Nanobody design against a Thripinae cytochrome-b5 reductase

Target, cytochrome-b5 reductase from Thripinae (possibly a single domain of it): MYRPNAEAGFPDGGKMSKVLDALKPGDKIDARGPTGRFFYRGNGKLAFKKDKKDPEPTVFHDVKKVIMLAGGSGITPMLQLIKHVVGDPTDDTKLELLFANKSEEDIMLRDQLEALAAKHPDQLKIWYTVDKAPAGWAYSQGFISADMIKQHLSPAAADTFVFLCGPKPMIQHACAPALKALGFPEDRIHKF

Starting nanobody, numbered sequentially along the chain: EVQLVESGGGLVQAGGSLRLSCAASGFTIINSHSYWYRQAPGKEREWVAAISFSGYTVYADSVKGRFTISRDNSKNTVYLQMNSLKPEDTAVYYCNVRRYLGRFRYDNYWGQGTQVTVSS

Structure prediction before any mutation:
Amino acid sequence: MYRPNAEAGFPDGGKMSKVLDALKPGDKIDARGPTGRFFYRGNGKLAFKKDKKDPEPTVFHDVKKVIMLAGGSGITPMLQLIKHVVGDPTDDTKLELLFANKSEEDIMLRDQLEALAAKHPDQLKIWYTVDKAPAGWAYSQGFISADMIKQHLSPAAADTFVFLCGPKPMIQHACAPALKALGFPEDRIHKF
Amino acid sequence: EVQLVESGGGLVQAGGSLRLSCAASGFTIINSHSYWYRQAPGKEREWVAAISFSGYTVYADSVKGRFTISRDNSKNTVYLQMNSLKPEDTAVYYCNVRRYLGRFRYDNYWGQGTQVTVSS
Repeated sequence: MYRPNAEAGFPDGGKMSKVLDALKPGDKIDARGPTGRFFYRGNGKLAFKKDKKDPEPTVFHDVKKVIMLAGGSGITPMLQLIKHVVGDPTDDTKLELLFANKSEEDIMLRDQLEALAAKHPDQLKIWYTVDKAPAGWAYSQGFISADMIKQHLSPAAADTFVFLCGPKPMIQHACAPALKALGFPEDRIHKF
Repeated sequence: EVQLVESGGGLVQAGGSLRLSCAASGFTIINSHSYWYRQAPGKEREWVAAISFSGYTVYADSVKGRFTISRDNSKNTVYLQMNSLKPEDTAVYYCNVRRYLGRFRYDNYWGQGTQVTVSS
């Protein structure tokens, strides 16, 4: 079935076209993961699509807090989300980051992360854990654990969404078991 | 009884230096993030520098290479060394200390500010 002007983009699309416009490629953040794509639409609105053409996206309208568990280079999509949220003065979504690395020297993008947290102190909060801590280290040491999440992050709540990005062992053996033990709903956890 | 008191402001010519101090009393700055902000006449308060409770320092682009934040836990004091001052650095400078309470909650303390005036 053709739309006569599908190539030119009809100004008056059907109901399905309006849903696609709400979720079209180029929403502020397009994050690919093993199971599909997440789109951040601003102000705590998230959508999940199996692929760009998914006609039945799962939509989350009620997210007020985003928890990010990152390891190593997994910080990169987290920083993109952080910049997008804090760079929009109308977006009051709260952001919490727990960033795992082997050592303090391995913390990527730290200047940007610390500057963003300093500029937006009520909106962005950052905690670190490292495997090998230097003297005077005031953050956490060791693998992400249920105790670490409980001590430093907000508890599970209906308005909270969790993103995971990092080494497969961190996600599978540290983050997922800890989040499950703490009662975070699986349908509100997304692995990048 | 809880106070942050800034000092060391004043009038200085462009190219000069000042050292600001922020002394905390009634609480310890251990396990806290410490910040300097400034507010020029008619402008919103802007962030200048931060030192995390692990000692990591970060600066706004406008002051990088000229300003240095530091902390002396034994004196319960935060410092801002300001070198190569410019007229656009003229502002009231505020110290902010955020003491970590767990679960990303902080006790948030502000000083009353110290005036820095840089003449051309």

Nothing here is measured in a lab: the structures and the outcome of every edit are computed predictions.

1. The first candidate is F53I+Y56K, both in the binder's CDR2. F53 lies against target W127, A138 and Y139, while Y56 rests on R110, D111 and E114 of a target helix and hydrogen-bonds to D111. The candidate scores far below the starting design, which remains the incumbent. I53 reaches only A138. K56 forms a salt bridge with D111 and touches E114 but leaves R110, and the binder's framework Y37 loses its hydrogen bond to the backbone of target A118. A new charge pair evidently does not guarantee a gain, though this candidate alone cannot show which edit is costly.

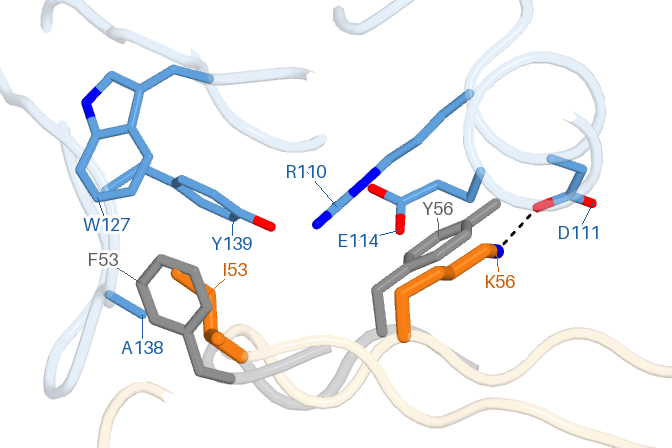
F53I+Y56K near target R110, D111, E114, W127, A138 and Y139, with old side chains in gray, new ones in orange and target residues in blue. The close-ups each come from a single predicted structure, whose polar contacts are dashed; the text counts only contacts that most of the models share.

2. Next is Y56F+R98N. Binder Y56 offers its hydroxyl to target D111, and R98, in CDR3, lies against P121 in a target loop. The pair comes out far behind in the prediction and is dropped. The modelled complex is too uncertain for new contacts to be read. Phenylalanine lacks the hydroxyl, and asparagine has neither arginine's reach nor its charge, so either edit could be responsible.

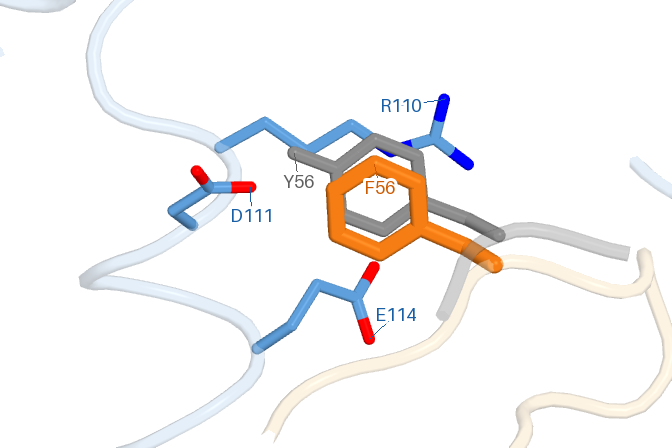
The Y56F edit beside target R110, D111 and E114.

3. F53I is now made alone, replacing the ring that touches target W127, A138 and Y139. This candidate scores above the incumbent and takes its place. I53 keeps only the contact with A138, so the contacts do not explain the gain; perhaps a smaller hydrophobic side chain sits more easily beside this loop. The result also suggests that Y56K, alone or through the pairing, causes the loss in candidate 1.

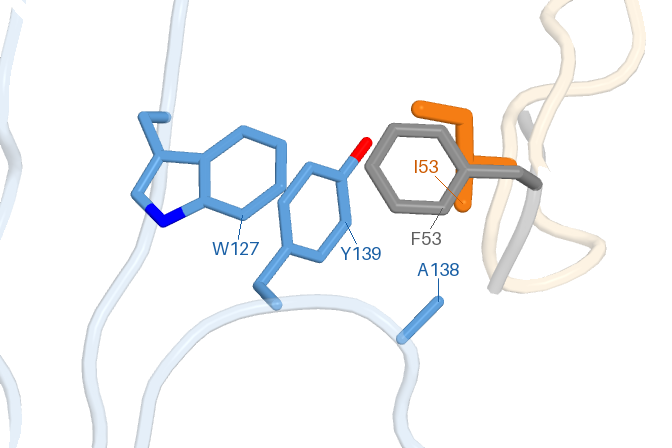
F53I with target W127, A138 and Y139.

4. In the incumbent, binder R98 lies against target P121 and makes a salt bridge with D122. With R98Y in its place, the design falls far behind in the prediction, and the edit is discarded. Y98 touches both residues and hydrogen-bonds to D122, but the charge pairing is gone, and binder F104 loses a hydrogen bond to the backbone of target K125. The likely lesson is that a neutral donor is a poor substitute for a flexible, positive side chain opposite this aspartate.

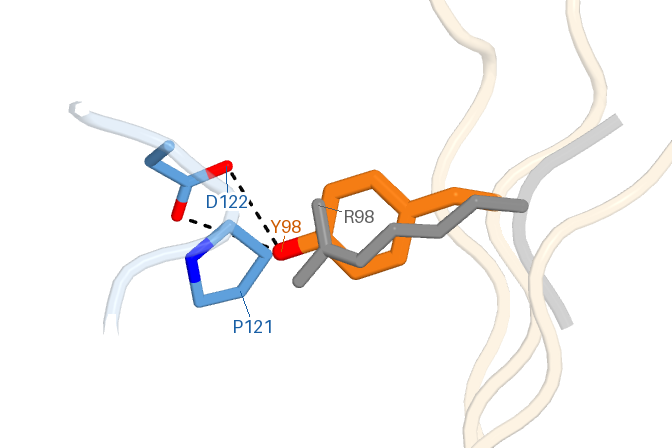
R98Y with target P121 and D122.

5. R98G+Y106N changes two CDR3 residues: the arginine paired with target D122, and the tyrosine resting on K125 in a target strand. The result scores far below the incumbent, which stays. No reliable binding arrangement emerges to inspect. Glycine removes the salt-bridging side chain altogether, and asparagine offers lysine much less surface than a ring does. The loss fits the other edits at position 98, but Y106N may contribute.

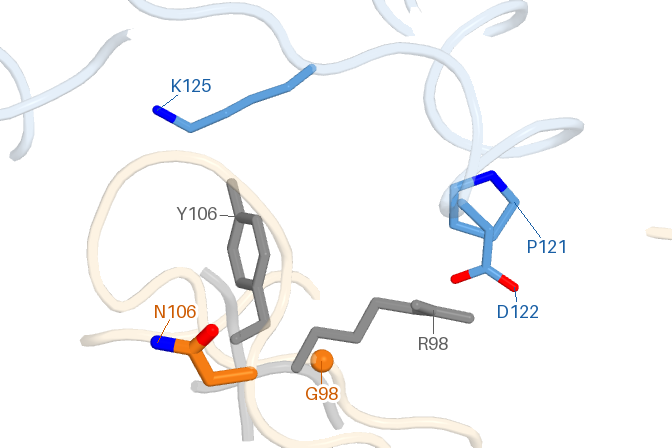
R98G+Y106N near target P121, D122 and K125.

6. The next candidate is S52L+R103S. Binder S52, in CDR2, only grazes target E114 and Y139. R103, in CDR3, hydrogen-bonds to the backbone of target K150, pairs backbone to backbone with Q151 and touches P155. The prediction puts this candidate behind, so neither edit is kept. L52 settles against E114, and S103 retains the bonds to K150 and Q151, adding another to the Q151 backbone, but no longer reaches P155. Losing arginine's long side chain may matter, or branched leucine may fit awkwardly; the two cannot be separated.

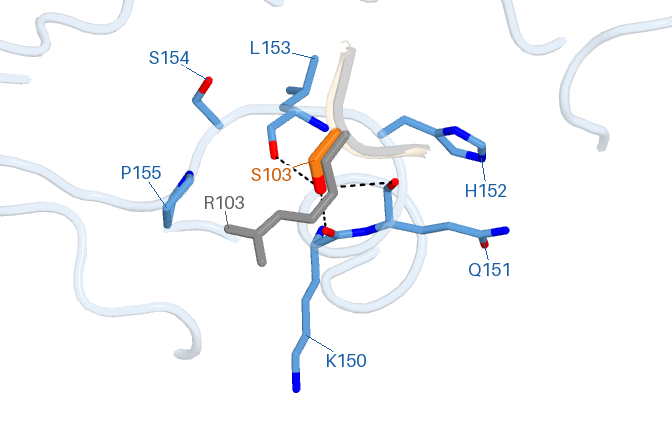
The R103S edit beside target K150, Q151, H152 and P155.

7. S54F puts a large ring in CDR2 where a serine hydrogen-bonds to target R110 and touches Y139. It scores far below the incumbent and is set aside. F54 lies against a different patch, made of target E104, P134, G136, W137 and A138, and both of the serine's contacts disappear. The broader contact does not compensate, probably because this site suits a small polar group that can accept a hydrogen bond from R110.

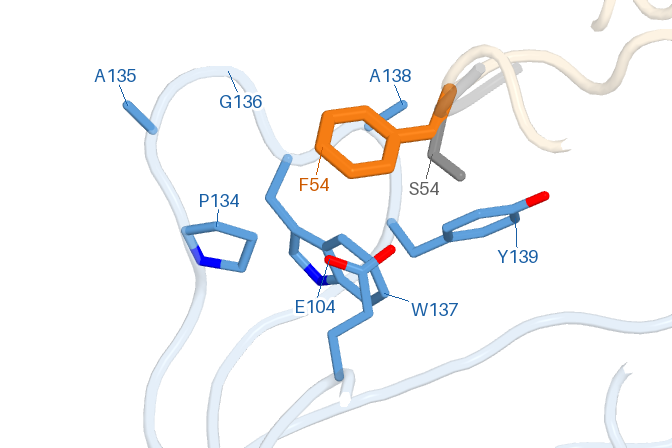
S54F with target E104, P134, G136, W137, A138 and Y139.

8. Binder V58, also in CDR2, sits against E114 and A115 on the target helix, and V58L lengthens it by one carbon. The candidate comes out far behind in the prediction, leaving the incumbent unchanged. L58 keeps both contacts and adds D111, so no missing contact accounts for the drop. One possibility is that the space against the helix is tight, and leucine pushes nonpolar bulk toward the aspartate that binder Y56 bonds to.

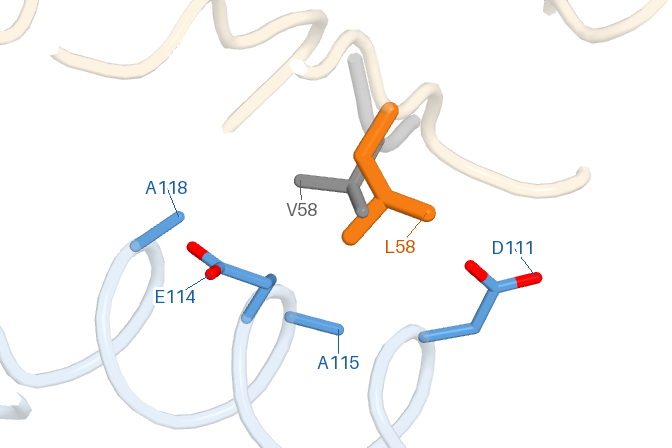
V58L with target D111, E114, A115 and A118.

9. Y100L alters a CDR3 tyrosine that rests on target W127 and H152 and hydrogen-bonds to the histidine. It scores below the incumbent and is not carried forward. L100 still touches W127 but lets go of H152. Nearby, binder F104 loses its backbone pairing with H152, and Y106 comes away from target K125. Leucine supplies hydrophobic surface but no polar tip, and the missing link to the histidine plausibly loosens this part of CDR3.

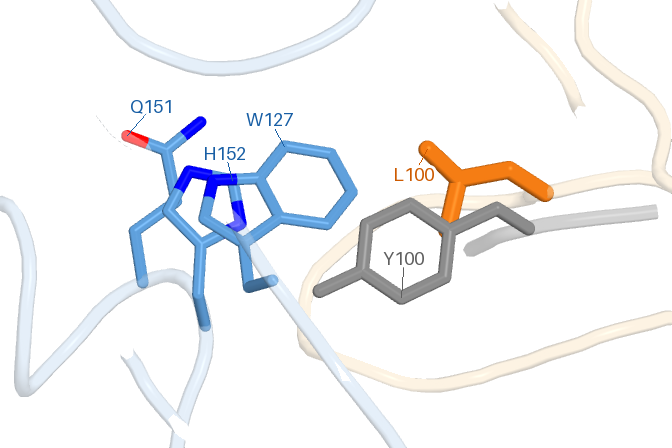
Y100L with target W127, Q151 and H152.

10. In I30T+S52M, the CDR1 residue I30 has no lasting contact with the target, and binder S52 just brushes target E114 and Y139. The pair comes out ahead in the prediction and becomes the incumbent. T30 likewise makes no stable contact, and M52 only skims E114, A118 and Y139. Elsewhere, binder Y35 gains target P121, while Y37 loses its bond to the A118 backbone and W47 leaves A115. These shifts hint at a small repositioning of the binder, but they neither explain the gain clearly nor assign it to one edit.

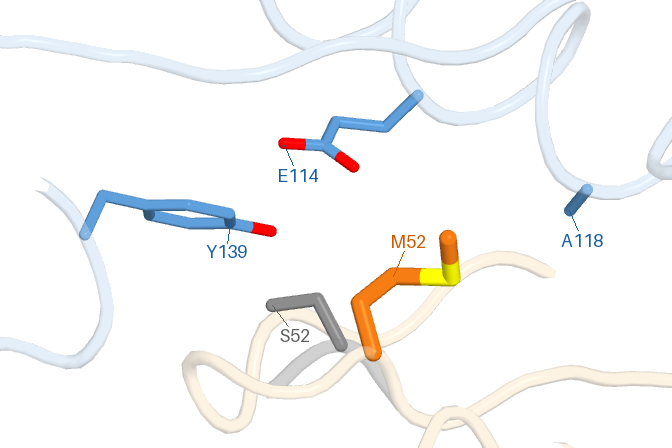
The S52M edit beside target E114, A118 and Y139.

11. F104M changes a CDR3 residue that nestles among target E96, K125, I126, W127 and L153, hydrogen-bonds to the K125 backbone and pairs backbone to backbone with H152. This candidate scores above the incumbent and replaces it. M104 touches the same residues and keeps the bond to K125, although the pairing with H152 is lost. The contacts offer no direct explanation. Methionine is hydrophobic but flexible, and may adapt to this site along the target's strands better than a rigid ring.

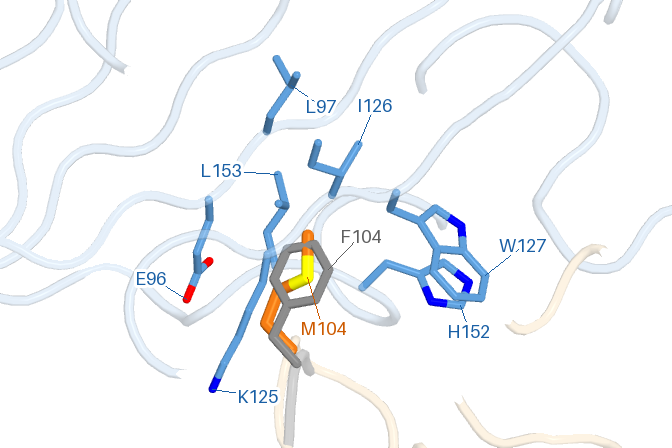
F104M with target E96, K125, I126, W127, H152 and L153.

12. I53F+M104F returns both phenylalanines, while keeping T30 and M52. Binder I53 touches target A138, and M104 occupies the site between E96, W127 and L153. In the prediction the candidate lands far behind, so I53 and M104 stay. F53 regains W127 and Y139, and F104 regains the backbone pairing with H152. The outcome agrees with the single edits in candidates 3 and 11: at these positions the rings make more contacts, yet the nonaromatic side chains appear to fit better.

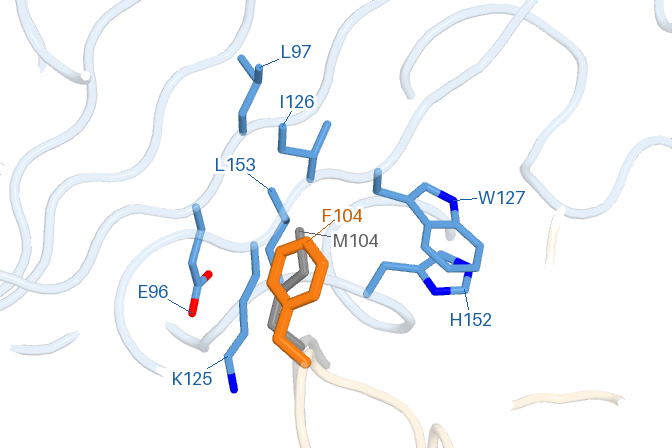
The M104F edit among target E96, K125, I126, W127, H152 and L153.

13. S54D+Y106F acts on the binder serine that hydrogen-bonds to target R110 and touches Y139, and on the tyrosine resting on target K125. It scores about level with the incumbent, which is retained. D54 forms a salt bridge with R110 and keeps Y139, but also sits near the like charge of target E104, so attraction and repulsion may cancel. F106 still rests on K125, suggesting that the hydroxyl there is dispensable, although the two edits could offset each other. Binder Y37 and W47 recover their contacts with target A118 and A115, M52 settles on E114, and Y35 leaves P121.

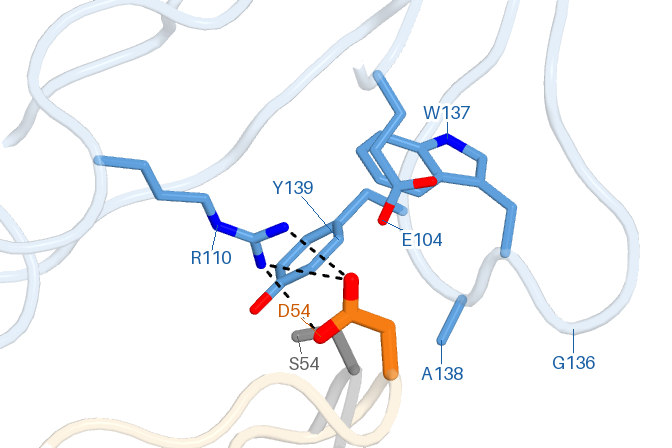
The S54D edit beside target E104, R110 and Y139.

14. Y35W+Y106I enlarges the CDR1 residue lying on target A118 and P121, and takes the ring from the CDR3 residue on target K125. The candidate scores far below the incumbent and is dropped. W35 keeps both contacts and adds a hydrogen bond to the A118 backbone, while I106 still touches K125. Binder M52 gains target A117 and A118 and I53 gains Y139, but W47 leaves A118, and S54 loses both R110 and Y139. The bulky tryptophan may shift the binder along the helix, though the loss of the ring at 106 could also be responsible.

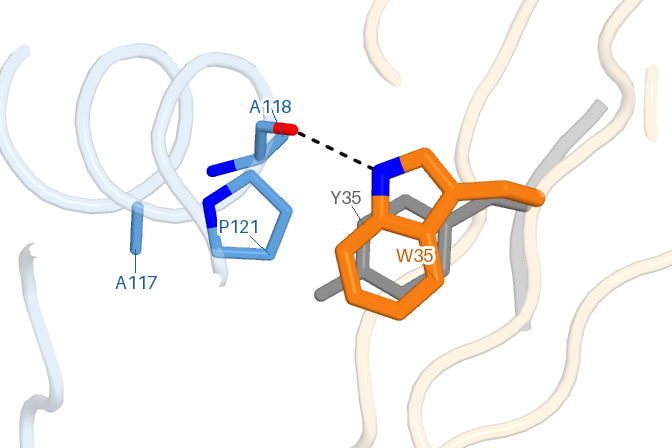
The Y35W edit beside target A117, A118 and P121.

15. Y100F removes just the hydroxyl from the binder tyrosine that rests on target W127 and hydrogen-bonds to H152. It comes out far behind in the prediction, and the tyrosine is kept. F100 stays on W127 but cannot make the hydrogen bond, and a restored backbone pairing between binder M104 and target H152 does not make up for it. Since leucine also loses this bond and also scores below its incumbent, the hydroxyl is probably what sets tyrosine apart here.

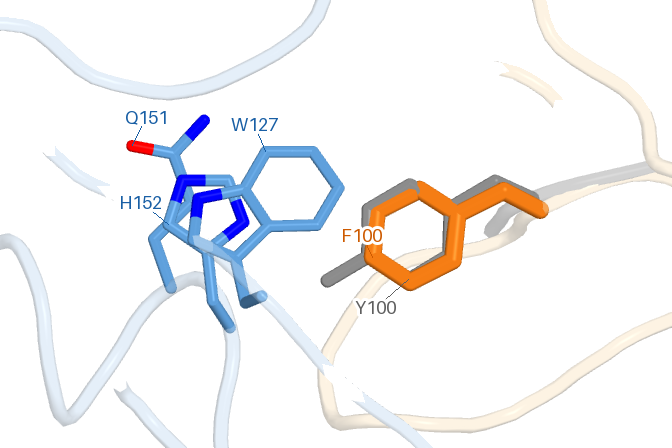
Y100F with target W127, Q151 and H152.

The best design overall is the incumbent from candidate 11, carrying I30T+S52M+F53I+F104M. It scores far above the starting design, and its interface is predicted with confidence.

Final sequence: EVQLVESGGGLVQAGGSLRLSCAASGFTITNSHSYWYRQAPGKEREWVAAIMISGYTVYADSVKGRFTISRDNSKNTVYLQMNSLKPEDTAVYYCNVRRYLGRMRYDNYWGQGTQVTVSS

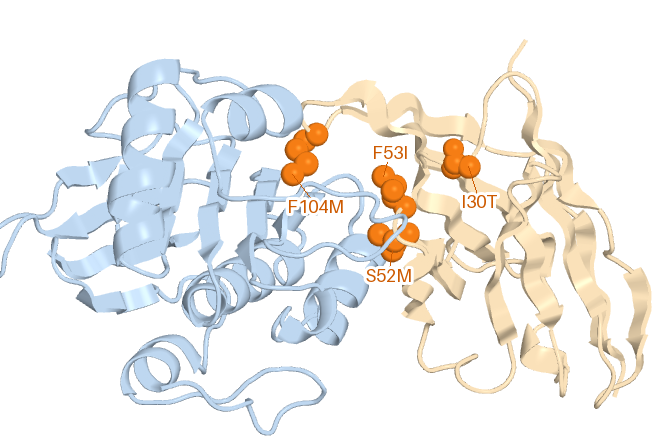
The whole final complex, with the target in pale blue, the binder in pale orange and the side chains that differ from the start as orange spheres.

Against this target, the predictions favor a few well-placed polar groups surrounded by hydrophobic side chains of moderate size. In the binder's CDR3, they favor a positive arginine at 98 opposite target D122, a tyrosine at 100 whose hydroxyl reaches H152, and a flexible methionine at 104 against the target's strands. R103 along the backbone of target K150 and Q151, and a ring at 106 on K125, also seem worth keeping, though that evidence comes only from paired edits.

In CDR2, the predictions favor isoleucine at 53 beside target A138, a small polar residue at 54 facing R110, and compact valine at 58 against the helix. Less directly, they support Y56 bonded to target D111, Y35 on A118 and P121, and T30 with M52 as a pair, while the untested framework W47 rests on A118 and K119. The changes to avoid are phenylalanine at 53, 54 or 104, leucine at 58, loss of the charge at 98 and loss of the hydroxyl at 100. Added contacts alone are a poor guide to what the predictions favor on this surface.